# Editing a nanobody against a DUF4878 domain-containing protein

The target is a DUF4878 domain-containing protein from Thermoleophilaceae bacterium.

Target sequence: MRRLSLIAMLLCAALAGCGSTPEDEAEQTVRDWIKAFNARDPKICTELYSEKFIKTTLRSSGKRGQRRCLRQLERFGPKGSTEITLRTIDKTVKTGDIISVSSQIETNGTQGRLTFNLTESDGKWRIDAVG

Starting nanobody, numbered sequentially like the target: QVQLVESGGSLVQPGGSLRLSCAASGRTYRIKVRGWFRQAPGKEREFVAAINWALSITNYADSAKGRFTLSRDNTKNTVYLQMNSLKPDDTAVYYCAADNGLSVDFEADEYDYWGQGTQVTVSS

Predicted complex (target, then binder):
């Protein structure tokens, strides 16, 4: 995927439309991740995780990596058993090519915390790491 | 990159209690999962328990439920396994394992980092 030159984008104020920043897009990926996790939606593996996530965290690649990703998702139980609720995003920081999103969550009513690292590929901010 | 050191293994009588420790050092900032496995002589390594403190979830093997409890000291990068009501069948080398993912998986091959083990012996 190719983007228009930055000069043209500056006149319009945003790449994805006026008012949208890379930080906003990264935060949307995090919200999408939570929805996909709760729904056990394969999109978490095919669209929201980066190839780097599959390679480094799941130690796999290609079709085998996708199958491993789906198996890992399934180990959290069927839809409705382990559910994550986003309570707030504490901090979103862009450092070079990486955006870090820190969030407060609840897992089945118990408080927790997830931090996401995202990078851009093909015009989309994808998750390289979560923990 | 990540080093795990188990401690606390000992000889105890049946019915006794023991607390194992797993201290982590190195590049631990993304490590949110710690698991315990055990291996008796002549047997395959088996899952005991695991904790994910990012998601606040735990997983216990049936043999551990009700007798073993995981806890964590966030200031020391250390996870504990409190073992109560010990039985001769609990005799094994206990291994600590860690992973970069989020799952509290029972499969040993899902864990990247392992300690050297600590011996627990339950006998009269």
């Amino acid at each position: 995927m190719r983007r228009l030159s930055l000069i043209a984008m500056l006149l319009c104020a945003a790449l994805a439309g006026c008012g949208s920043t890379p930080e906003d897009e990264a935060e949307q990926t995090v919200r999408d991740w939570i929805k996909a996790f709760n729904a056990r939606d394969p999109k978490i593996c095919t669209e929201l995780y980066s190839e780097k996530f599959i390679k480094t965290t799941l130690r796999s690649s290609g079709k085998r990596g996708q199958r491993r990703c789906l198996r890992q998702l399934e180990r959290f139980g069927p839809k409705g058993s382990t559910e994550i609720t986003l309570r707030t995003i504490d901090k979103t920081v862009k450092t070079g090519d990486i955006i870090s999103v820190s969030s407060q969550i609840e897992t089945n009513g118990t408080q927790g915390r997830l931090t996401f690292n995202l990078t851009e590929s093909d015009g989309k901010w994808r998750i390289d790491a979560v923990g | 990159q990540v080093q795990l050191v188990e401690s606390g293994g000992s000889l105890v009588q049946p019915g006794g209690s023991l607390r194992l420790s797993c201290a982590a050092s190195g590049r631990t900032y993304r490590i949110k999962v710690r698991g315990w496995f055990r291996q008796a002589p002549g047997k395959e390594r088996e899952f005991v328990a695991a904790i994910n403190w990012a998601l606040s979830i735990t997983n216990y093997a049936d043999s551990a439920k009700g007798r073993f409890t995981l806890s964590r000291d966030n200031t020391k990068n250390t996870v504990y396994l409190q073992m109560n009501s010990l039985k001769p069948d609990d005799t094994a080398v206990y291994y600590c394992a860690a992973d970069n993912g989020l799952s509290v998986d029972f499969e040993a091959d899902e864990y990247d980092y392992w300690g050297q083990g600590t011996q627990v012996t339950v006998s009269s």

The structures and binding effects described here, however plausible, are computed predictions, not measurements.

## 1. A54L and D105S

In which direction does the A54L/D105S mutant move binding to the target?

Prediction: Downward; binding is expected to deteriorate.

In CDR2, Ala54 forms a backbone hydrogen bond with target Arg113. Leu54 instead packs against target Leu114, Val130 and Gly131. In CDR3, Asp105 has a salt bridge to target Arg75, which the short, neutral Ser105 hardly reaches. Losing that charge pair may be the cost, although neighbouring contacts also shift. The starting design remains the parent, the best design so far, on which the next mutant is built.

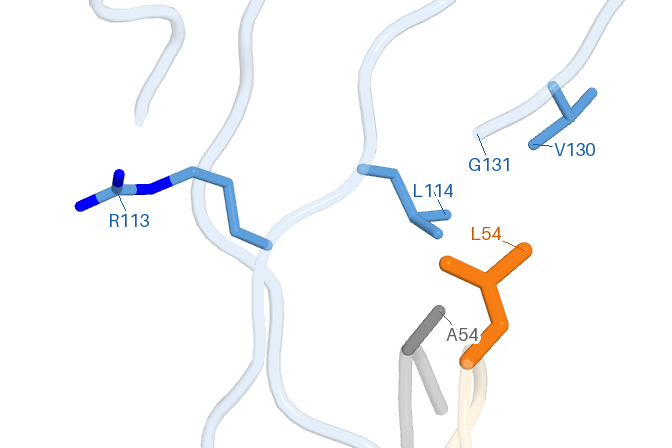
A54L is shown with the old side chain in gray, the new one in orange, and target Arg113, Leu114, Val130 and Gly131 in blue. Only one of the repeated predictions is pictured each time, with dashes for its possible hydrogen bonds; the text counts only contacts that most of the models share.

## 2. S103A and D105S

Does the S103A/D105S mutant enhance binding?

Prediction: No, it greatly reduces modelled binding.

In the parent's CDR3, Ser103 rests against target Phe76 and Asp105 pairs with target Arg75. The mutant has no reliable placement on the target, so its contacts cannot be read. Both mutants so far share D105S, which casts suspicion on removing the acid without proving it responsible. Neither edit is kept.

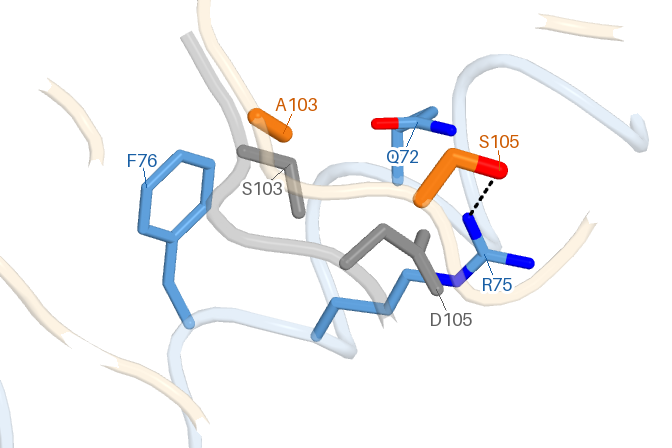
S103A and D105S are shown near target Gln72, Arg75 and Phe76.

## 3. R30M, N100D and S103E

Do R30M, N100D and S103E together bring a gain of affinity?

Prediction: No, computed affinity falls sharply.

Arg30 in CDR1 hydrogen-bonds to target Asn117 and the backbone of Thr115, which methionine's side chain cannot reproduce. The other edits put acids at Asn100, which grazes target Thr57 and Val130, and at Ser103, against target Phe76. Burying charge beside an aromatic ring could be costly, but no dependable complex emerges to test that idea. The parent stays.

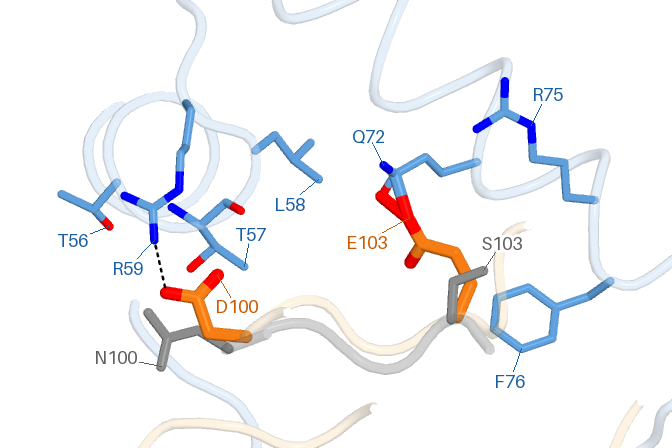
S103E and N100D are shown with target Thr57, Arg59, Gln72, Arg75 and Phe76.

## 4. R30K, L55F and E107L

Could the R30K/L55F/E107L mutant weaken the interaction?

Prediction: Yes, it likely weakens it severely.

Leu55 in CDR2 nestles among target Phe76, Ile84 and Leu114, and its backbone hydrogen-bonds to target Thr107. A rigid phenylalanine ring may be too bulky there. Lysine also offers fewer hydrogen-bond donors than Arg30, while the binder's Glu107 only brushes target Arg75 to begin with. The mutant's position is too uncertain to separate these effects, and it is dropped.

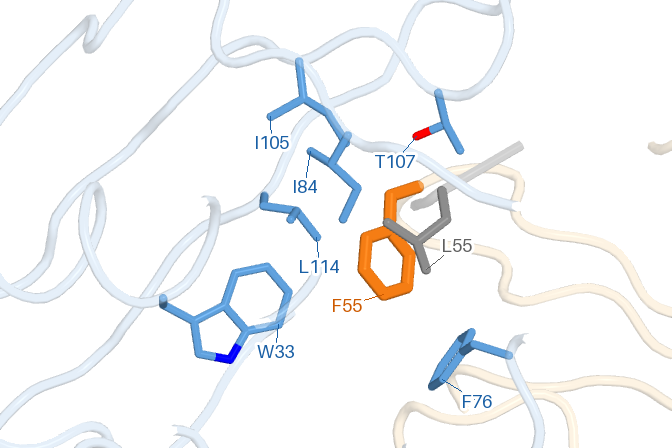
L55F is shown among target Trp33, Phe76, Ile84, Ile105, Thr107 and Leu114.

## 5. R30S, K32H and D105W

Which way does binding go with R30S, K32H and D105W?

Prediction: Steeply downward; modelled binding deteriorates.

Two long CDR1 side chains are shortened: Arg30, with its hydrogen bonds, and Lys32, which lies against target Gly131. Tryptophan at 105 could in principle stack on target Arg75, but it cannot supply aspartate's negative charge. No convincing binding arrangement is found, so the cause stays open and the parent is unchanged.

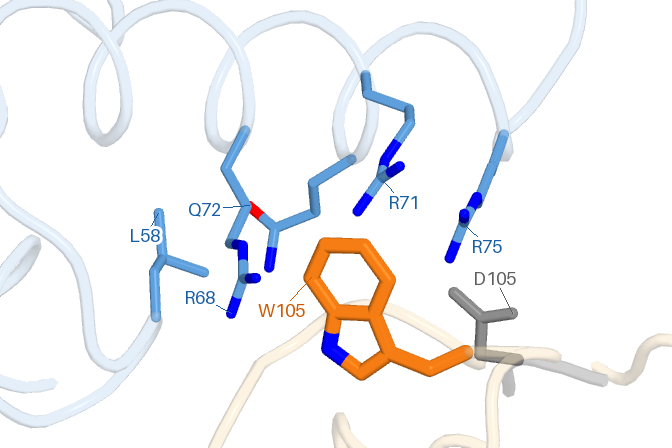
D105W is shown near target Leu58, Arg68, Arg71, Gln72 and Arg75.

## 6. A54G and D112W

Does the A54G/D112W mutant bind the target more tightly?

Prediction: Yes, it is expected to enhance binding.

Gly54 preserves the hydrogen bond to target Arg113, which needs only the backbone. In CDR3, Trp112 gives up the salt bridge from Asp112 to target Arg59 but still lies against that arginine, where an aromatic ring can be comfortable. The binder's Leu102 also loses contact with target Leu114. These contacts do not readily explain the gain, though they suggest that this salt bridge is dispensable. The mutant becomes the parent.

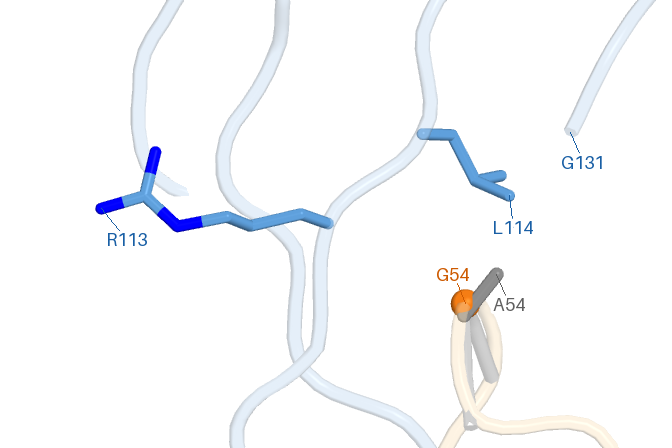
A54G is shown beside target Arg113, Leu114 and Gly131.

## 7. N100L and S103A

Is N100L with S103A a gain-of-affinity combination?

Prediction: No, computed affinity is about the same.

Leu100 sits against target Thr57, as Asn100 does. In this parent, Ser103 hydrogen-bonds to target Gln72 and touches Phe76. Ala103 loses the bond but contacts both Arg75 and Phe76, and the binder's Leu102 now reaches Phe76 too. Extra nonpolar contact may offset the lost polar one. The parent is retained.

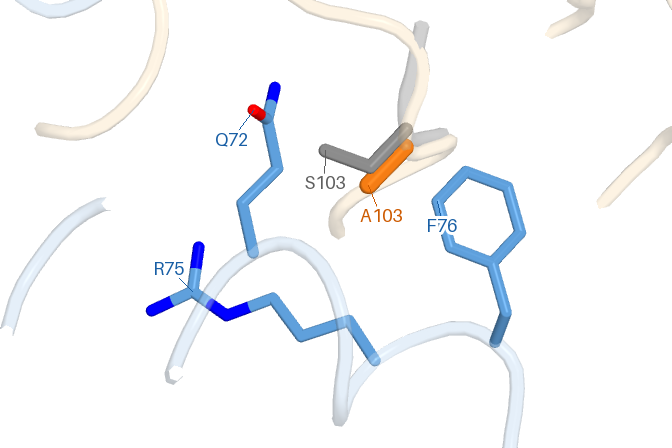
S103A is shown beside target Gln72, Arg75 and Phe76.

## 8. R30N, S103F and F106R

Might R30N, S103F and F106R loosen the complex?

Prediction: Unlikely; binding should stay similar.

Arg30 now rests on target Ala129, which the shorter Asn30 scarcely meets. Phe103 exchanges serine's hydrogen bond for packing against target Arg75 and Phe76, so a large ring can fit here. Meanwhile, Phe106 lies against target Arg75, whereas Arg106 makes no lasting contact, perhaps because like charges repel. Gains and losses may cancel, and the edits are set aside.

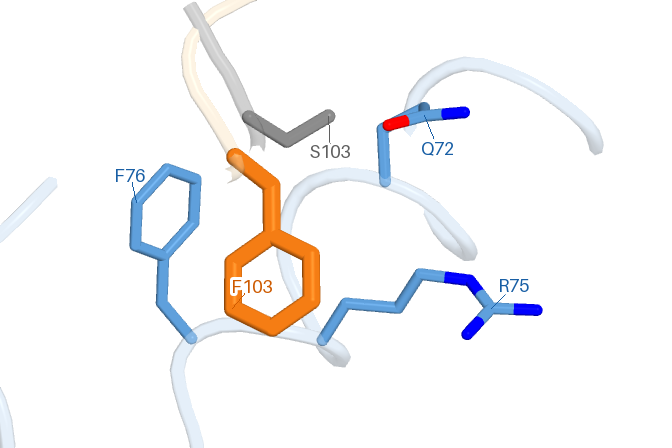
S103F is shown beside target Gln72, Arg75 and Phe76.

## 9. G54L, S103A and W112A

In which direction do G54L, S103A and W112A shift binding?

Prediction: Upward; modelled binding improves.

Leu54 replaces glycine's backbone bond to target Arg113 with packing against Leu114, Val130 and Gly131, a surface suited to a nonpolar side chain. Ala103 fits against target Gln72, Arg75 and Phe76, and Ala112 still touches target Arg59. The binder's Asn100 and Gly101 gain hydrogen bonds to the backbone of target Thr56 and Thr57, respectively, while CDR1 loses some contact.

Leu54 and Ala103 each appear earlier in poorer mutants that carry D105S. Their showing here, with Asp105 intact, hints that the acid matters, although the backgrounds differ. All three edits pass into the new parent.

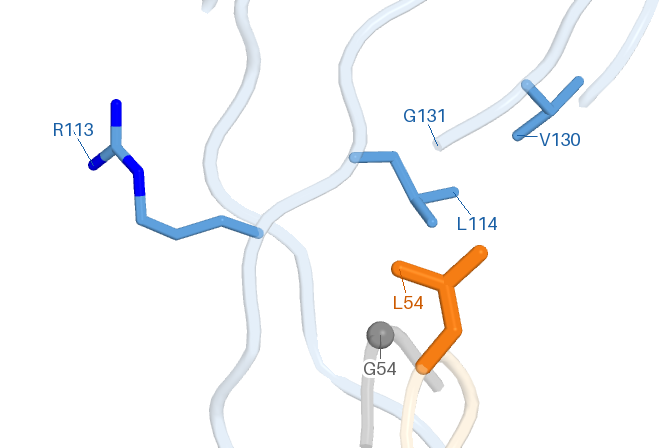
G54L is shown with target Arg113, Leu114, Val130 and Gly131.

## 10. K32I, L102M and E110Q

Does the K32I/L102M/E110Q mutant strengthen binding?

Prediction: No, it is expected to reduce binding greatly.

Lys32 only skims target Val130 and Gly131, and Leu102 lies loosely near target Trp33, Tyr49, Gln72 and Phe76. The binder's Glu110, in CDR3, is more firmly engaged, with salt bridges to target Arg68 and Arg71. Glutamine has a similar shape but no charge, making it a plausible culprit. Without a trustworthy model of the complex, that remains an inference. The parent stands.

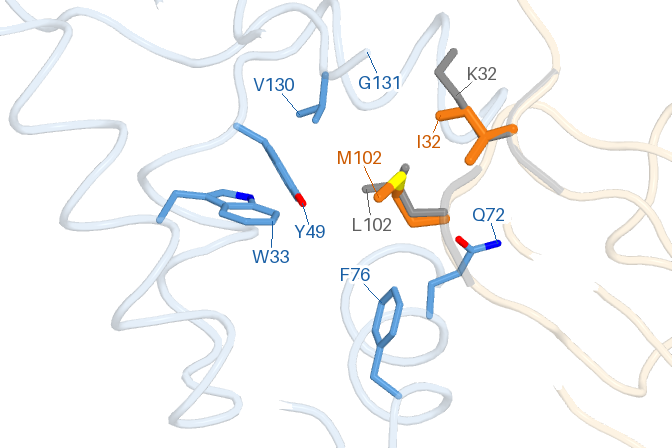
L102M and K32I are laid onto the parent's pose, near target Trp33, Tyr49, Gln72, Phe76, Val130 and Gly131.

## 11. K32Y and A103K

Do K32Y and A103K raise affinity?

Prediction: No, computed affinity drops a long way.

Tyr32 settles against target Gly131, which Lys32 only skims. Lys103 leaves alanine's place against target Arg75 and Phe76 and hydrogen-bonds to the backbone of target Thr57, bringing its positive charge close to Arg59. The hydrogen bonds from the binder's Asn100 and Gly101 disappear. Repulsion and a disturbed loop probably outweigh the new contacts, and both edits are discarded.

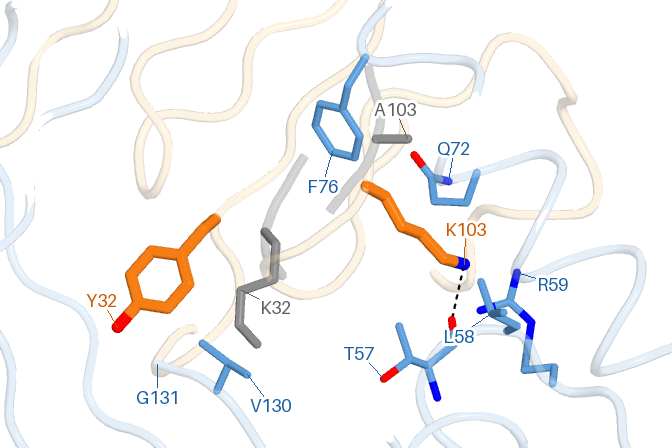
A103K and K32Y are shown with target Thr57, Arg59, Gln72, Phe76, Val130 and Gly131.

## 12. I57S, L102V and A112Q

Could I57S, L102V and A112Q weaken the interaction?

Prediction: Yes, they likely weaken it a great deal.

Ile57 in CDR2 covers target Phe76 and Thr82, and a small, polar serine would offer much less nonpolar surface. Valine shortens the loosely fitted Leu102, while glutamine enlarges Ala112 beside target Arg59. Poorer cover around Phe76 is a reasonable guess, but the mutant cannot be placed with any certainty. The parent is kept.

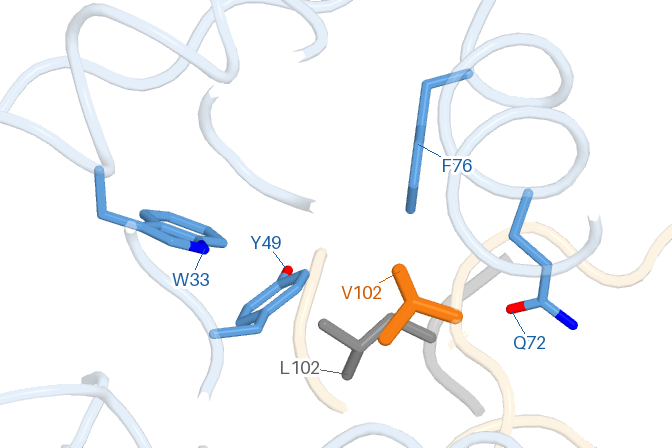
L102V is laid onto the parent's pose, near target Trp33, Tyr49, Gln72 and Phe76.

## 13. N100T and E110D

Which way does the N100T/E110D mutant move binding?

Prediction: Neither way; modelled binding changes little.

Thr100 hydrogen-bonds to the backbone of target Thr57, where Asn100 uses Thr56. The shorter Asp110 loses glutamate's salt bridge to target Arg71 but keeps the one to Arg68, along with backbone hydrogen bonds to Arg59 and Arg68. Set beside the mutant carrying E110Q, this suggests that charge matters more than length here. Neither edit is adopted.

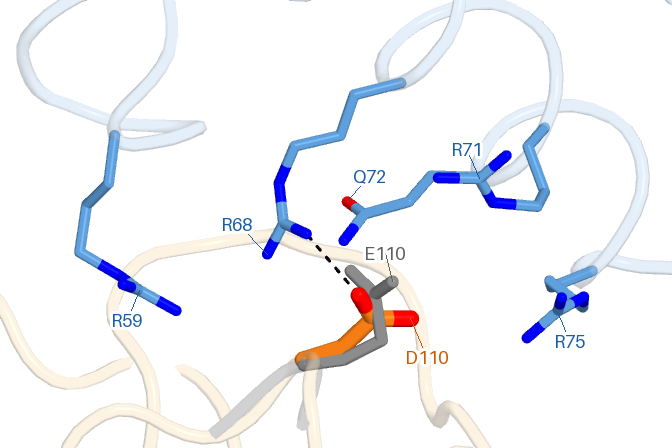
E110D is shown with target Arg59, Arg68, Arg71, Gln72 and Arg75.

## 14. G101S and F106W

Does the G101S/F106W mutant enhance binding?

Prediction: No, expected binding is essentially unaltered.

In CDR3, Ser101 trades glycine's backbone bond with target Thr57 for a hydrogen bond to target Gln72. Trp106 lies against target Arg75 just as Phe106 does, so either ring seems to serve. Nearby contacts rearrange with no evident net benefit, and the parent carries on.

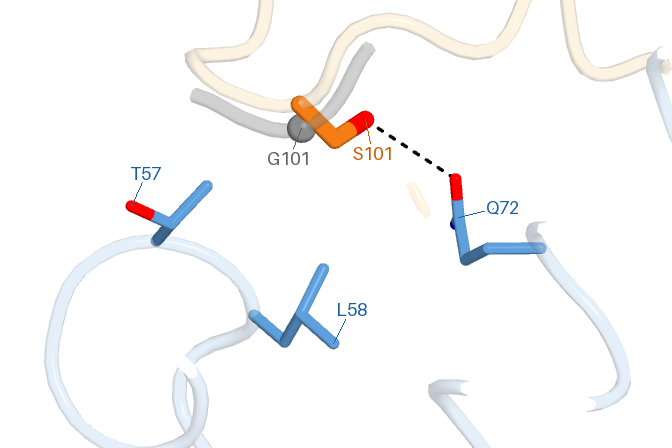
G101S is shown near target Thr57, Leu58 and Gln72.

## 15. I57V, N100L and V104P

Do I57V, N100L and V104P bring a gain of affinity?

Prediction: Yes, computed affinity improves.

Val57 keeps isoleucine's contact with target Phe76 but lets go of Thr82. Leu100 stays against target Thr57, although the hydrogen bonds from binder positions 100 and 101 are lost. Val104 has no stable contact, whereas Pro104 packs against target Phe76 and may also stiffen CDR3. The binder's Leu55 regains target Ile84. The proline is an attractive explanation, but it is never tested alone. All three edits are kept.

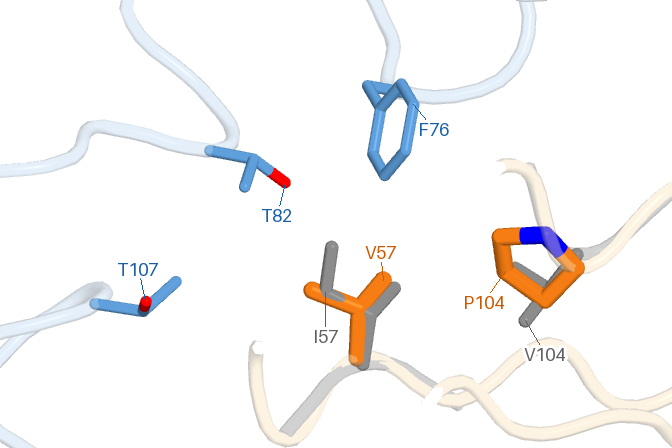
I57V and V104P are shown near target Phe76, Thr82 and Thr107.

## The resulting design

Mutant 15 is the best overall, with a confidently modelled interface and far better predicted binding than the start. Its net edits are A54L, I57V, N100L, S103A, V104P and D112A.

Final sequence: QVQLVESGGSLVQPGGSLRLSCAASGRTYRIKVRGWFRQAPGKEREFVAAINWLLSVTNYADSAKGRFTLSRDNTKNTVYLQMNSLKPDDTAVYYCAADLGLAPDFEADEYAYWGQGTQVTVSS

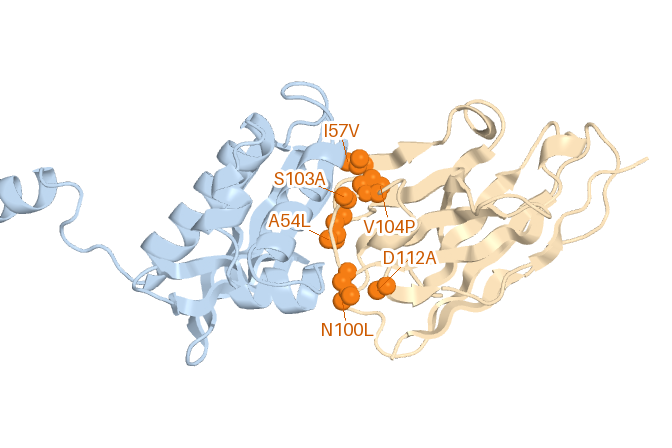
The whole final complex is shown with the target in pale blue, the binder in pale orange, and side chains that differ from the start as orange spheres.

## What this target wants

The predictions favor nonpolar cover around target Phe76, on a helix, supplied by binder Leu55, Val57, Leu102, Ala103 and Pro104. Binder Leu54 and Leu55 extend this packing onto the target's strands, including Leu114.

They also favor acids facing the target's helical arginines: binder Asp105 for Arg75, and glutamate or aspartate at 110 for Arg68. An aromatic ring at binder position 106 suits Arg75 as well. Position 112 can be as small as alanine, with binder Asp99 pairing with target Arg59 in the final model.

The predictions argue against neutralizing binder positions 105 or 110, placing a charge at 103, enlarging Leu55, making 57 polar, or replacing Lys32 or Leu102. Each warning comes from mutants with several edits, so the individual causes remain inferences.